User: The target is a copper-binding protein from Caulobacteraceae: MEGIGVVRAIDPAAGRITISYEPIEHLNWPSGTMPFRVGKTALLEGMTVGTKVRFRLESQEITDLKPF

The starting antibody Fv, numbered sequentially along each chain, is: VH: QVQLQQSGGGSVKPGGSLKLSCSASGFTNNNGEMSWVRQTPEKRLEWVASMSLFDMTEYPDTVKGRFTISRDTVKNIVYLQMSSLRSEDTAMYYCVRYEIYNRYWGQGTTVTVSS VL: DVLLTQTPLSLPVSLGEQASISCRSSQSLGDDPKFILLEWYLQKPGQSPKLLIYKVSNRASGVPDRFSGSGSGTDFTLKISRVEAEDLGIYYCFQLTLLPLTFGGGTKLEIK

Modelled complex:
Amino acid sequence: MEGIGVVRAIDPAAGRITISYEPIEHLNWPSGTMPFRVGKTALLEGMTVGTKVRFRLESQEITDLKPF
Amino acid sequence: QVQLQQSGGGSVKPGGSLKLSCSASGFTNNNGEMSWVRQTPEKRLEWVASMSLFDMTEYPDTVKGRFTISRDTVKNIVYLQMSSLRSEDTAMYYCVRYEIYNRYWGQGTTVTVSS
Amino acid sequence: DVLLTQTPLSLPVSLGEQASISCRSSQSLGDDPKFILLEWYLQKPGQSPKLLIYKVSNRASGVPDRFSGSGSGTDFTLKISRVEAEDLGIYYCFQLTLLPLTFGGGTKLEIK
Repeated sequence: MEGIGVVRAIDPAAGRITISYEPIEHLNWPSGTMPFRVGKTALLEGMTVGTKVRFRLESQEITDLKPF
Repeated sequence: QVQLQQSGGGSVKPGGSLKLSCSASGFTNNNGEMSWVRQTPEKRLEWVASMSLFDMTEYPDTVKGRFTISRDTVKNIVYLQMSSLRSEDTAMYYCVRYEIYNRYWGQGTTVTVSS
Repeated sequence: DVLLTQTPLSLPVSLGEQASISCRSSQSLGDDPKFILLEWYLQKPGQSPKLLIYKVSNRASGVPDRFSGSGSGTDFTLKISRVEAEDLGIYYCFQLTLLPLTFGGGTKLEIK
């Protein structure tokens, strides 16, 4: 599943990133804010609070994360 | 006709446990997030649990480790397991379903924790 | 934690008057309303809270256009252009931009 959001907090030691994500209207997926675990801590390198991101979520884990 | 029907409330002594149920009906597709929100006797609203589509959960520190949200996707029921209850947990508990254009609230279930 | 402070705590109005309710957050929720998750609810006596506004300014399904929301940063406002008897009750703001999710303390809208 892919999403778009804004980074709200980053915890590199815990491998977590908190994102406020946008709704995906055709899937009826509402907006929300969650702390997500990342699959690789390298995904968090260079990431800053306030950055707009695209992310891929597989199960409960972010597997791809890019600014846009 | 969408509906959230709640059950499982009641009175318990401090240290006790209760499990609340929230049965959903009339929703065509269960893609929304679910949460539990409580309203204290002073009418303050407090968020206590959330569950996303992948069963990711989150709690405020005030209940973390004591409350657990869970879901039976076959029966379309969301639960709140409450343990180590304290007098400050006394409230009306609501289940809430989040959709893009609306929020749906159950009718509320009263939980009273007193000696 | 984000503290949401609502003013006034009680708002007496006459039917047909405009009402304005303020919600101020202790931390910025951001500058672009498209990414601010701030909601307004009305709870009538004996009922569950009911969503009025989501994402600062979007009316929920079935909510009359006399309700409008605005704001960014720390300052948010709900306006009711012409108060009707069915609008009476307690209004809450709610933010889900930052964890933990938090509600304002409420504003009671009542008849003079």

Advisor: All structures and binding effects discussed here are computed predictions, not measurements.

User: Does light-chain F35L weaken or strengthen association with the target?

Advisor: It strengthens predicted binding and is carried forward. In CDR-L1, leucine keeps phenylalanine's contact with target Val6 and backbone hydrogen bond to target Arg8, but no longer reaches target Glu22 or Lys52. Elsewhere, heavy-chain Glu33 gains a hydrogen bond to target Trp29 and heavy-chain Leu53 meets target Tyr21 and Ile24, while heavy-chain Tyr101 loses its bond to target Glu25. Removing the ring may let the antibody settle better.

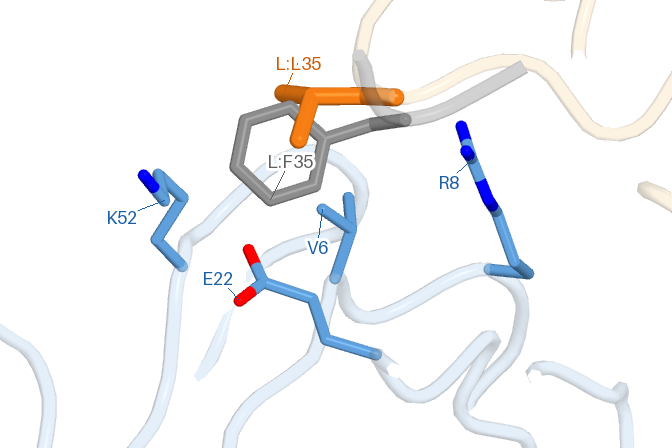
Light-chain F35L, with the old side chain gray, the new one orange, and target Val6, Arg8, Glu22 and Lys52 blue. Only one of the repeated predictions is pictured each time, with dashes for its possible hydrogen bonds; a bond that most other predictions lack is treated as absent in the text.

User: What would you expect from heavy-chain L53I?

Advisor: Expect weaker binding than the best design so far. This CDR-H2 leucine touches a hydrophobic patch of target Met1, Tyr21, Ile24, Trp29 and Leu57, whereas isoleucine reaches only Trp29. Branching closer to the backbone probably fits the patch less well.

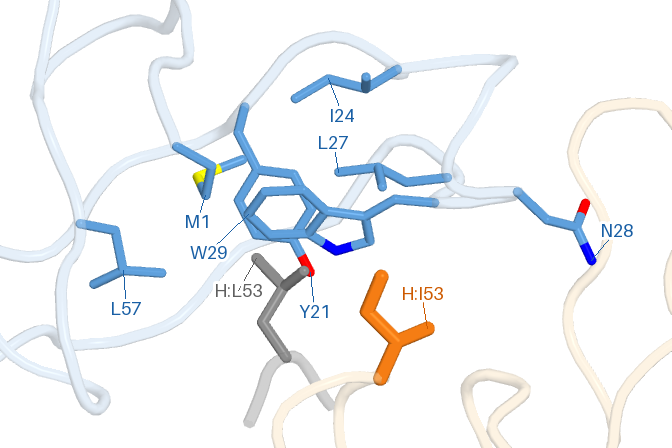
Heavy-chain L53I beside target Met1, Tyr21, Ile24, Trp29 and Leu57.

User: I need something at least as good as the best design so far. Does heavy-chain F54E clear that bar?

Advisor: Yes, it roughly matches it in predicted binding, though phenylalanine stays. Glutamate in CDR-H2 gives up packing against target Met1 and Ser59, still touches target Leu57, and adds hydrogen bonds to the backbone of target Ser59 and Gln60. These may offset the lost ring.

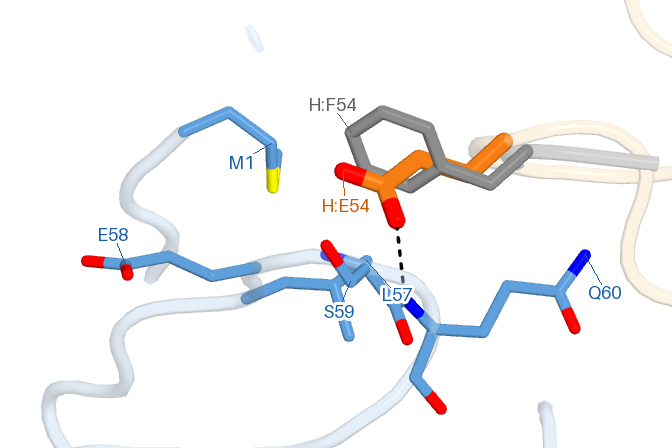
Heavy-chain F54E near target Met1, Leu57, Ser59 and Gln60.

User: Does heavy-chain L53G weaken or strengthen the association?

Advisor: It weakens it in the prediction. Glycine only grazes target Trp29. Neighboring heavy-chain Phe54 picks up target Tyr21 and Ile24, but apparently cannot replace leucine's coverage of the patch.

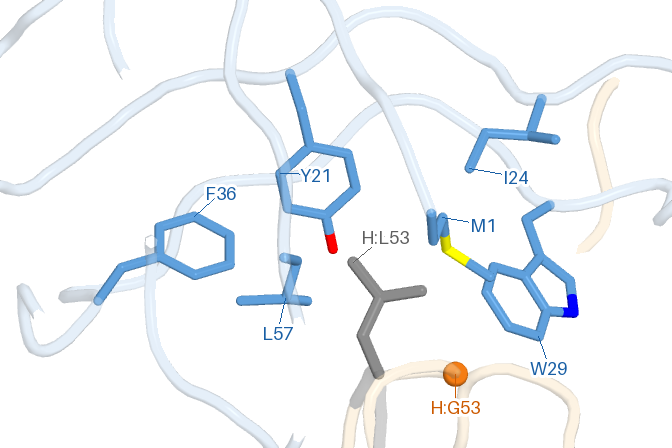
Heavy-chain L53G with target Tyr21, Ile24, Trp29 and Leu57.

User: What should I expect from light-chain L35T?

Advisor: Expect roughly unchanged binding, so leucine remains. Threonine preserves both the contact with target Val6 and the backbone bond to target Arg8, suggesting that a large hydrophobic side chain is unnecessary here.

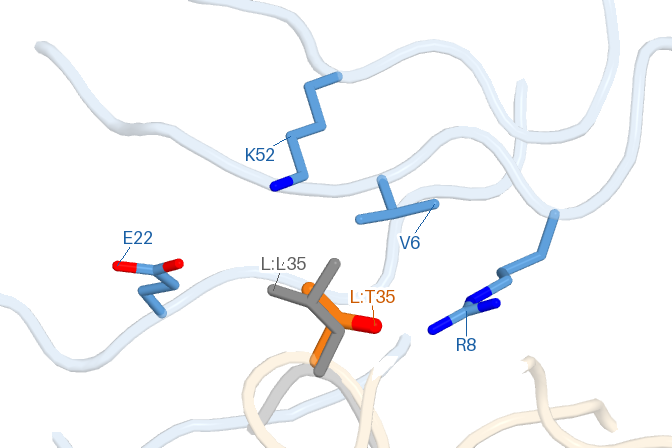
Light-chain L35T beside target Val6, Arg8, Glu22 and Lys52.

User: Does light-chain L96F measure up to the best design so far?

Advisor: Yes, it is predicted to surpass it, and the swap is kept. This CDR-L3 position retains its backbone hydrogen bond to target Thr33 and now also rests against target Gly32. Glycine leaves the backbone accessible to a flat ring, which may outweigh the hydrogen bonds lost elsewhere, to target Ser20 and Tyr21.

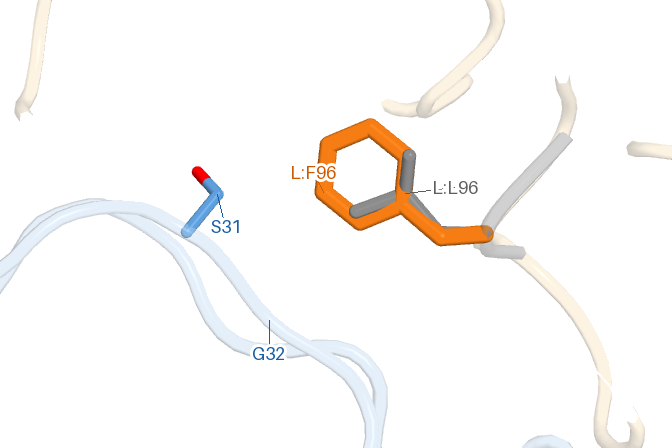
Light-chain L96F next to target Ser31 and Gly32.

User: On this updated design, does heavy-chain L53I weaken or strengthen binding?

Advisor: It again weakens predicted binding. Isoleucine holds target Trp29 but loses target Tyr21, Ile24 and Leu57, and heavy-chain Ser52 loses its hydrogen bond to target Tyr21. Hydrophobicity seems insufficient without leucine's shape.

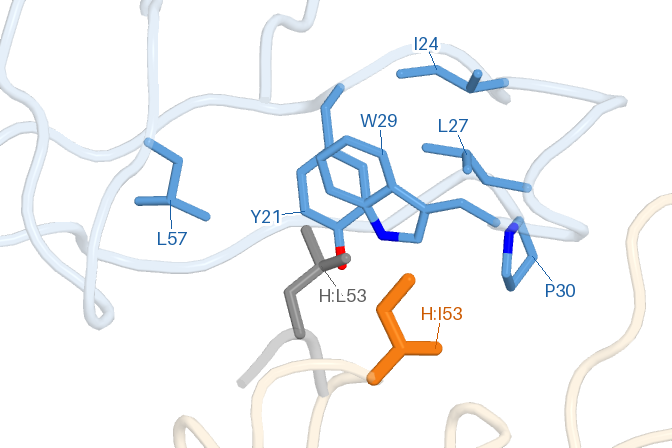
Heavy-chain L53I among target Tyr21, Ile24, Trp29 and Leu57.

User: What would happen with heavy-chain G32A?

Advisor: Expect weaker binding. The CDR-H1 glycine brushes target Trp29, while alanine makes no lasting contact. Heavy-chain Ser52 and Leu53 both let go of target Tyr21, so the added methyl may disturb how the neighboring loop sits.

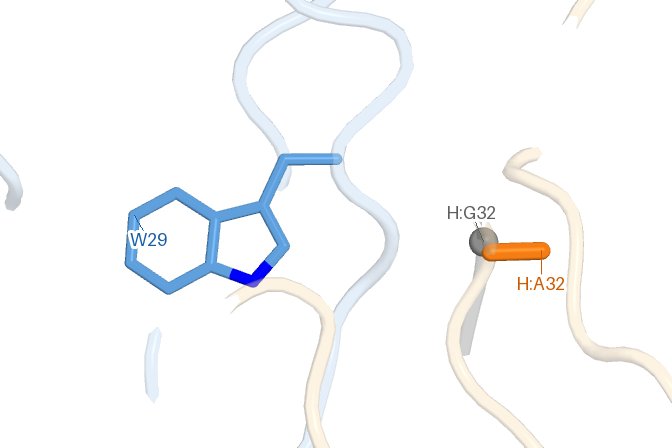
Heavy-chain G32A near target Trp29.

User: Is the light-chain L35G candidate at least as good as the best design so far?

Advisor: Yes, its predicted binding is about equal, though leucine is retained. Glycine drops the contact with target Val6 but keeps the backbone bond to target Arg8. With leucine, threonine and glycine comparable, the earlier gain here probably comes from removing phenylalanine.

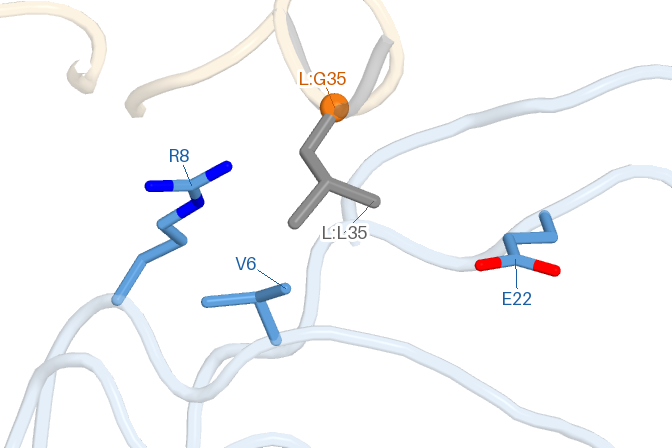
Light-chain L35G with target Val6, Arg8 and Glu22.

User: Does heavy-chain I100F loosen or tighten the association?

Advisor: It greatly loosens the modelled association. The CDR-H3 isoleucine lies against target Pro23, Asn28, Trp29 and Pro30, whereas phenylalanine meets target Pro23, Ile24 and Glu25. Heavy-chain Glu33 also loses target Trp29, and heavy-chain Ser52 its bond to target Tyr21. The ring may be too bulky for isoleucine's place.

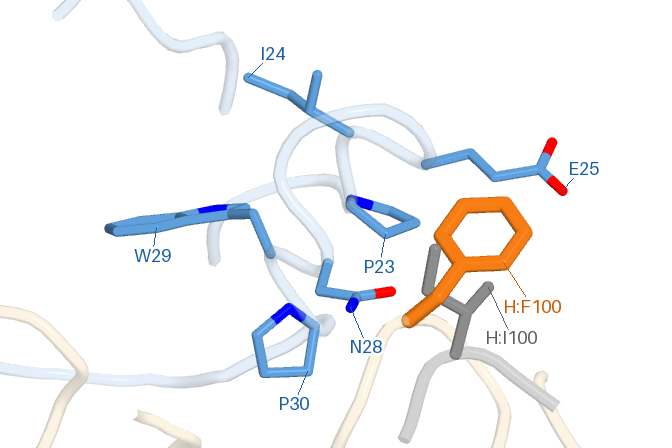
Heavy-chain I100F beside target Pro23, Ile24, Glu25, Asn28, Trp29 and Pro30.

User: What would you expect from heavy-chain L53H?

Advisor: Expect weaker binding. Histidine touches only target Trp29, giving up target Tyr21, Ile24 and Leu57, and new hydrogen bonds elsewhere do not make up the difference. Its polar ring seems, like isoleucine and glycine, unable to cover this patch.

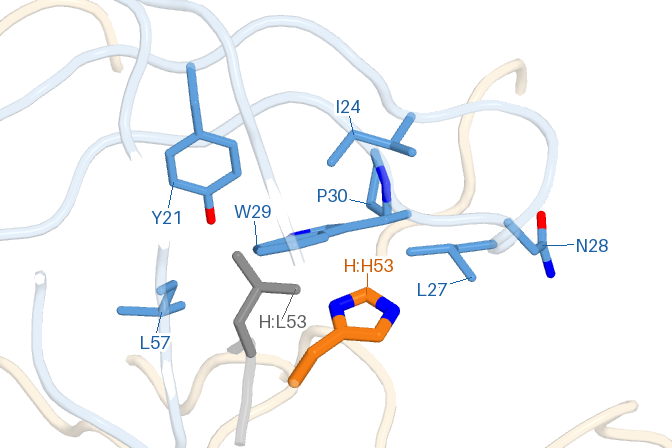
Heavy-chain L53H with target Tyr21, Ile24, Trp29 and Leu57.

User: Does heavy-chain S52F hold level with the best design so far?

Advisor: No, its predicted binding falls short. Both residues touch target Met34 from CDR-H2, but phenylalanine lacks the hydroxyl for serine's bond to target Tyr21. Adjacent heavy-chain Leu53 also loses target Tyr21 and Leu57, possibly through crowding.

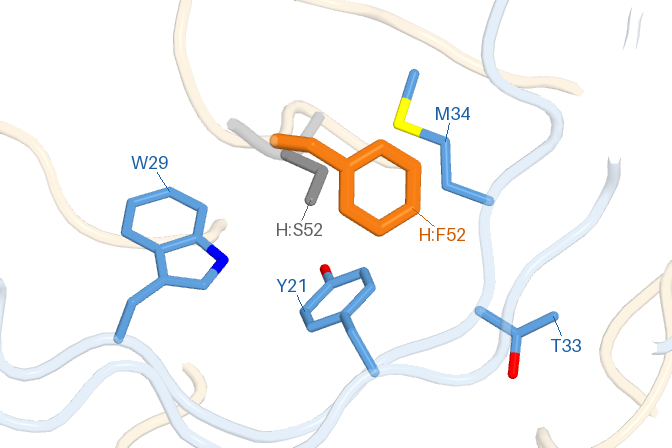
Heavy-chain S52F near target Tyr21, Trp29, Thr33 and Met34.

User: Does heavy-chain E58Q weaken or strengthen the association?

Advisor: It strengthens it in the prediction and is carried forward. This CDR-H2 position still rests on target Met34 and Pro35, and adds a hydrogen bond to the backbone of target Thr33. Glutamine's amide can donate a hydrogen bond where charged glutamate cannot, which plausibly explains the gain.

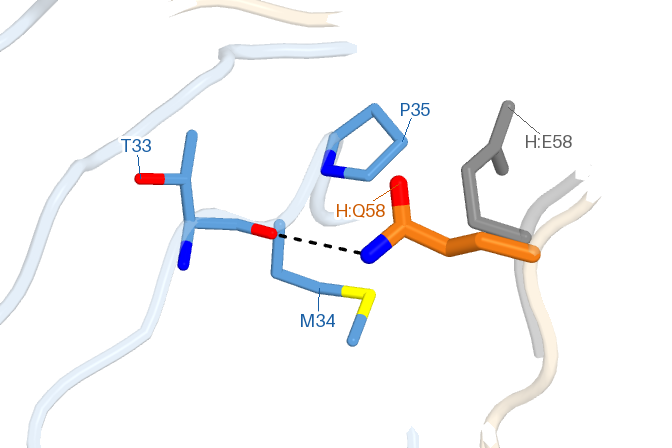
Heavy-chain E58Q alongside target Thr33, Met34 and Pro35.

User: What should I expect with light-chain L99F?

Advisor: Expect much weaker binding. The CDR-L3 leucine nestles against target Thr18, Thr33 and Pro35, while phenylalanine finds no stable contact. The larger, rigid ring probably cannot occupy the same space.

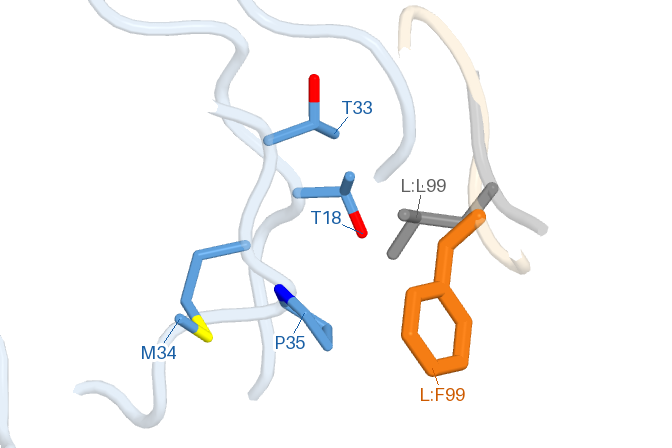
Light-chain L99F with target Thr18, Thr33, Met34 and Pro35.

User: Does light-chain F96T clear the bar set by the best design so far?

Advisor: No, it is predicted to fall far short. The backbone bond to target Thr33 survives, but the contact with target Gly32 disappears. Leucine lacks that contact too, supporting the idea that the ring's broad face matters.

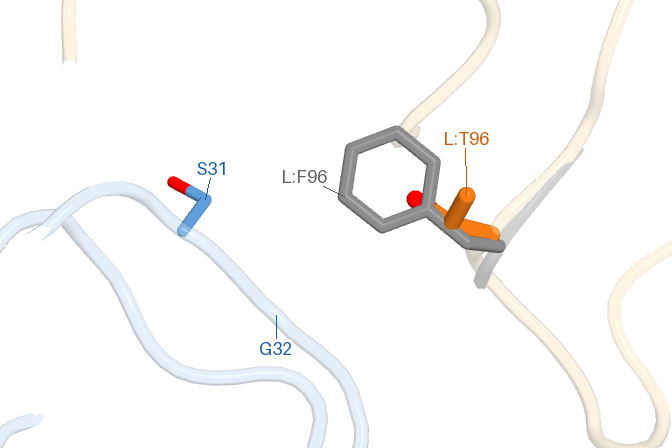
Light-chain F96T beside target Ser31 and Gly32.

User: Does light-chain K34R weaken or strengthen binding?

Advisor: It does neither appreciably in the prediction, so lysine stays. Neither residue engages the target steadily from this CDR-L1 position, and the swap preserves the positive charge.

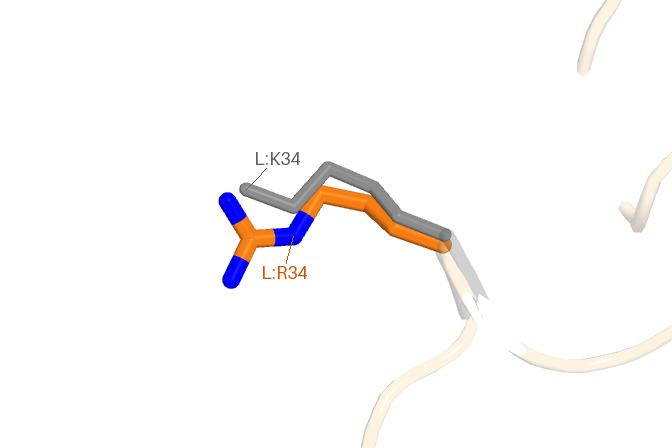
Light-chain K34R, with no target residue near enough to draw.

User: Which candidate is best overall?

Advisor: The one combining light-chain F35L and L96F with heavy-chain E58Q. It is predicted to bind far better than the starting antibody, with a confidently modelled interface.

Its sequence is: VH: QVQLQQSGGGSVKPGGSLKLSCSASGFTNNNGEMSWVRQTPEKRLEWVASMSLFDMTQYPDTVKGRFTISRDTVKNIVYLQMSSLRSEDTAMYYCVRYEIYNRYWGQGTTVTVSS VL: DVLLTQTPLSLPVSLGEQASISCRSSQSLGDDPKLILLEWYLQKPGQSPKLLIYKVSNRASGVPDRFSGSGSGTDFTLKISRVEAEDLGIYYCFQFTLLPLTFGGGTKLEIK

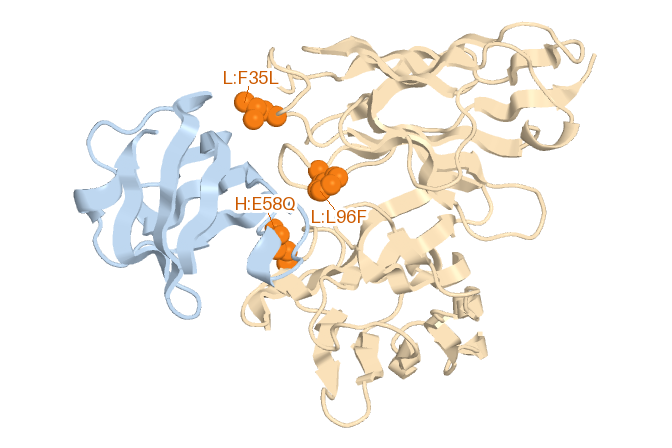
The final complex, with the target pale blue, the antibody pale orange, and the side chains changed by light-chain F35L and L96F and heavy-chain E58Q as orange spheres.

User: What does this target want from a binder?

Advisor: The predictions favor closely fitted hydrophobic side chains: heavy-chain Leu53 across target Tyr21, Ile24, Trp29 and Leu57, heavy-chain Ile100 beside target Pro23 and Trp29, and light-chain Leu99 against target Thr18, Thr33 and Pro35. They also favor an aromatic face, light-chain Phe96, over target Gly32.

The preferred polar partners are a small hydroxyl, heavy-chain Ser52, for target Tyr21 and an amide, heavy-chain Gln58, for the backbone of target Thr33. Light-chain position 35 bonds to target Arg8 through its own backbone and accepts leucine, threonine or glycine. Heavy-chain position 54 tolerates glutamate, and light-chain position 34 arginine.

The predictions argue against isoleucine, glycine or histidine at heavy-chain position 53, alanine at heavy-chain position 32, and threonine at light-chain position 96. They also disfavor phenylalanine at heavy-chain positions 52 and 100 and light-chain positions 35 and 99, so a bigger side chain seems to help only where its shape suits the surface.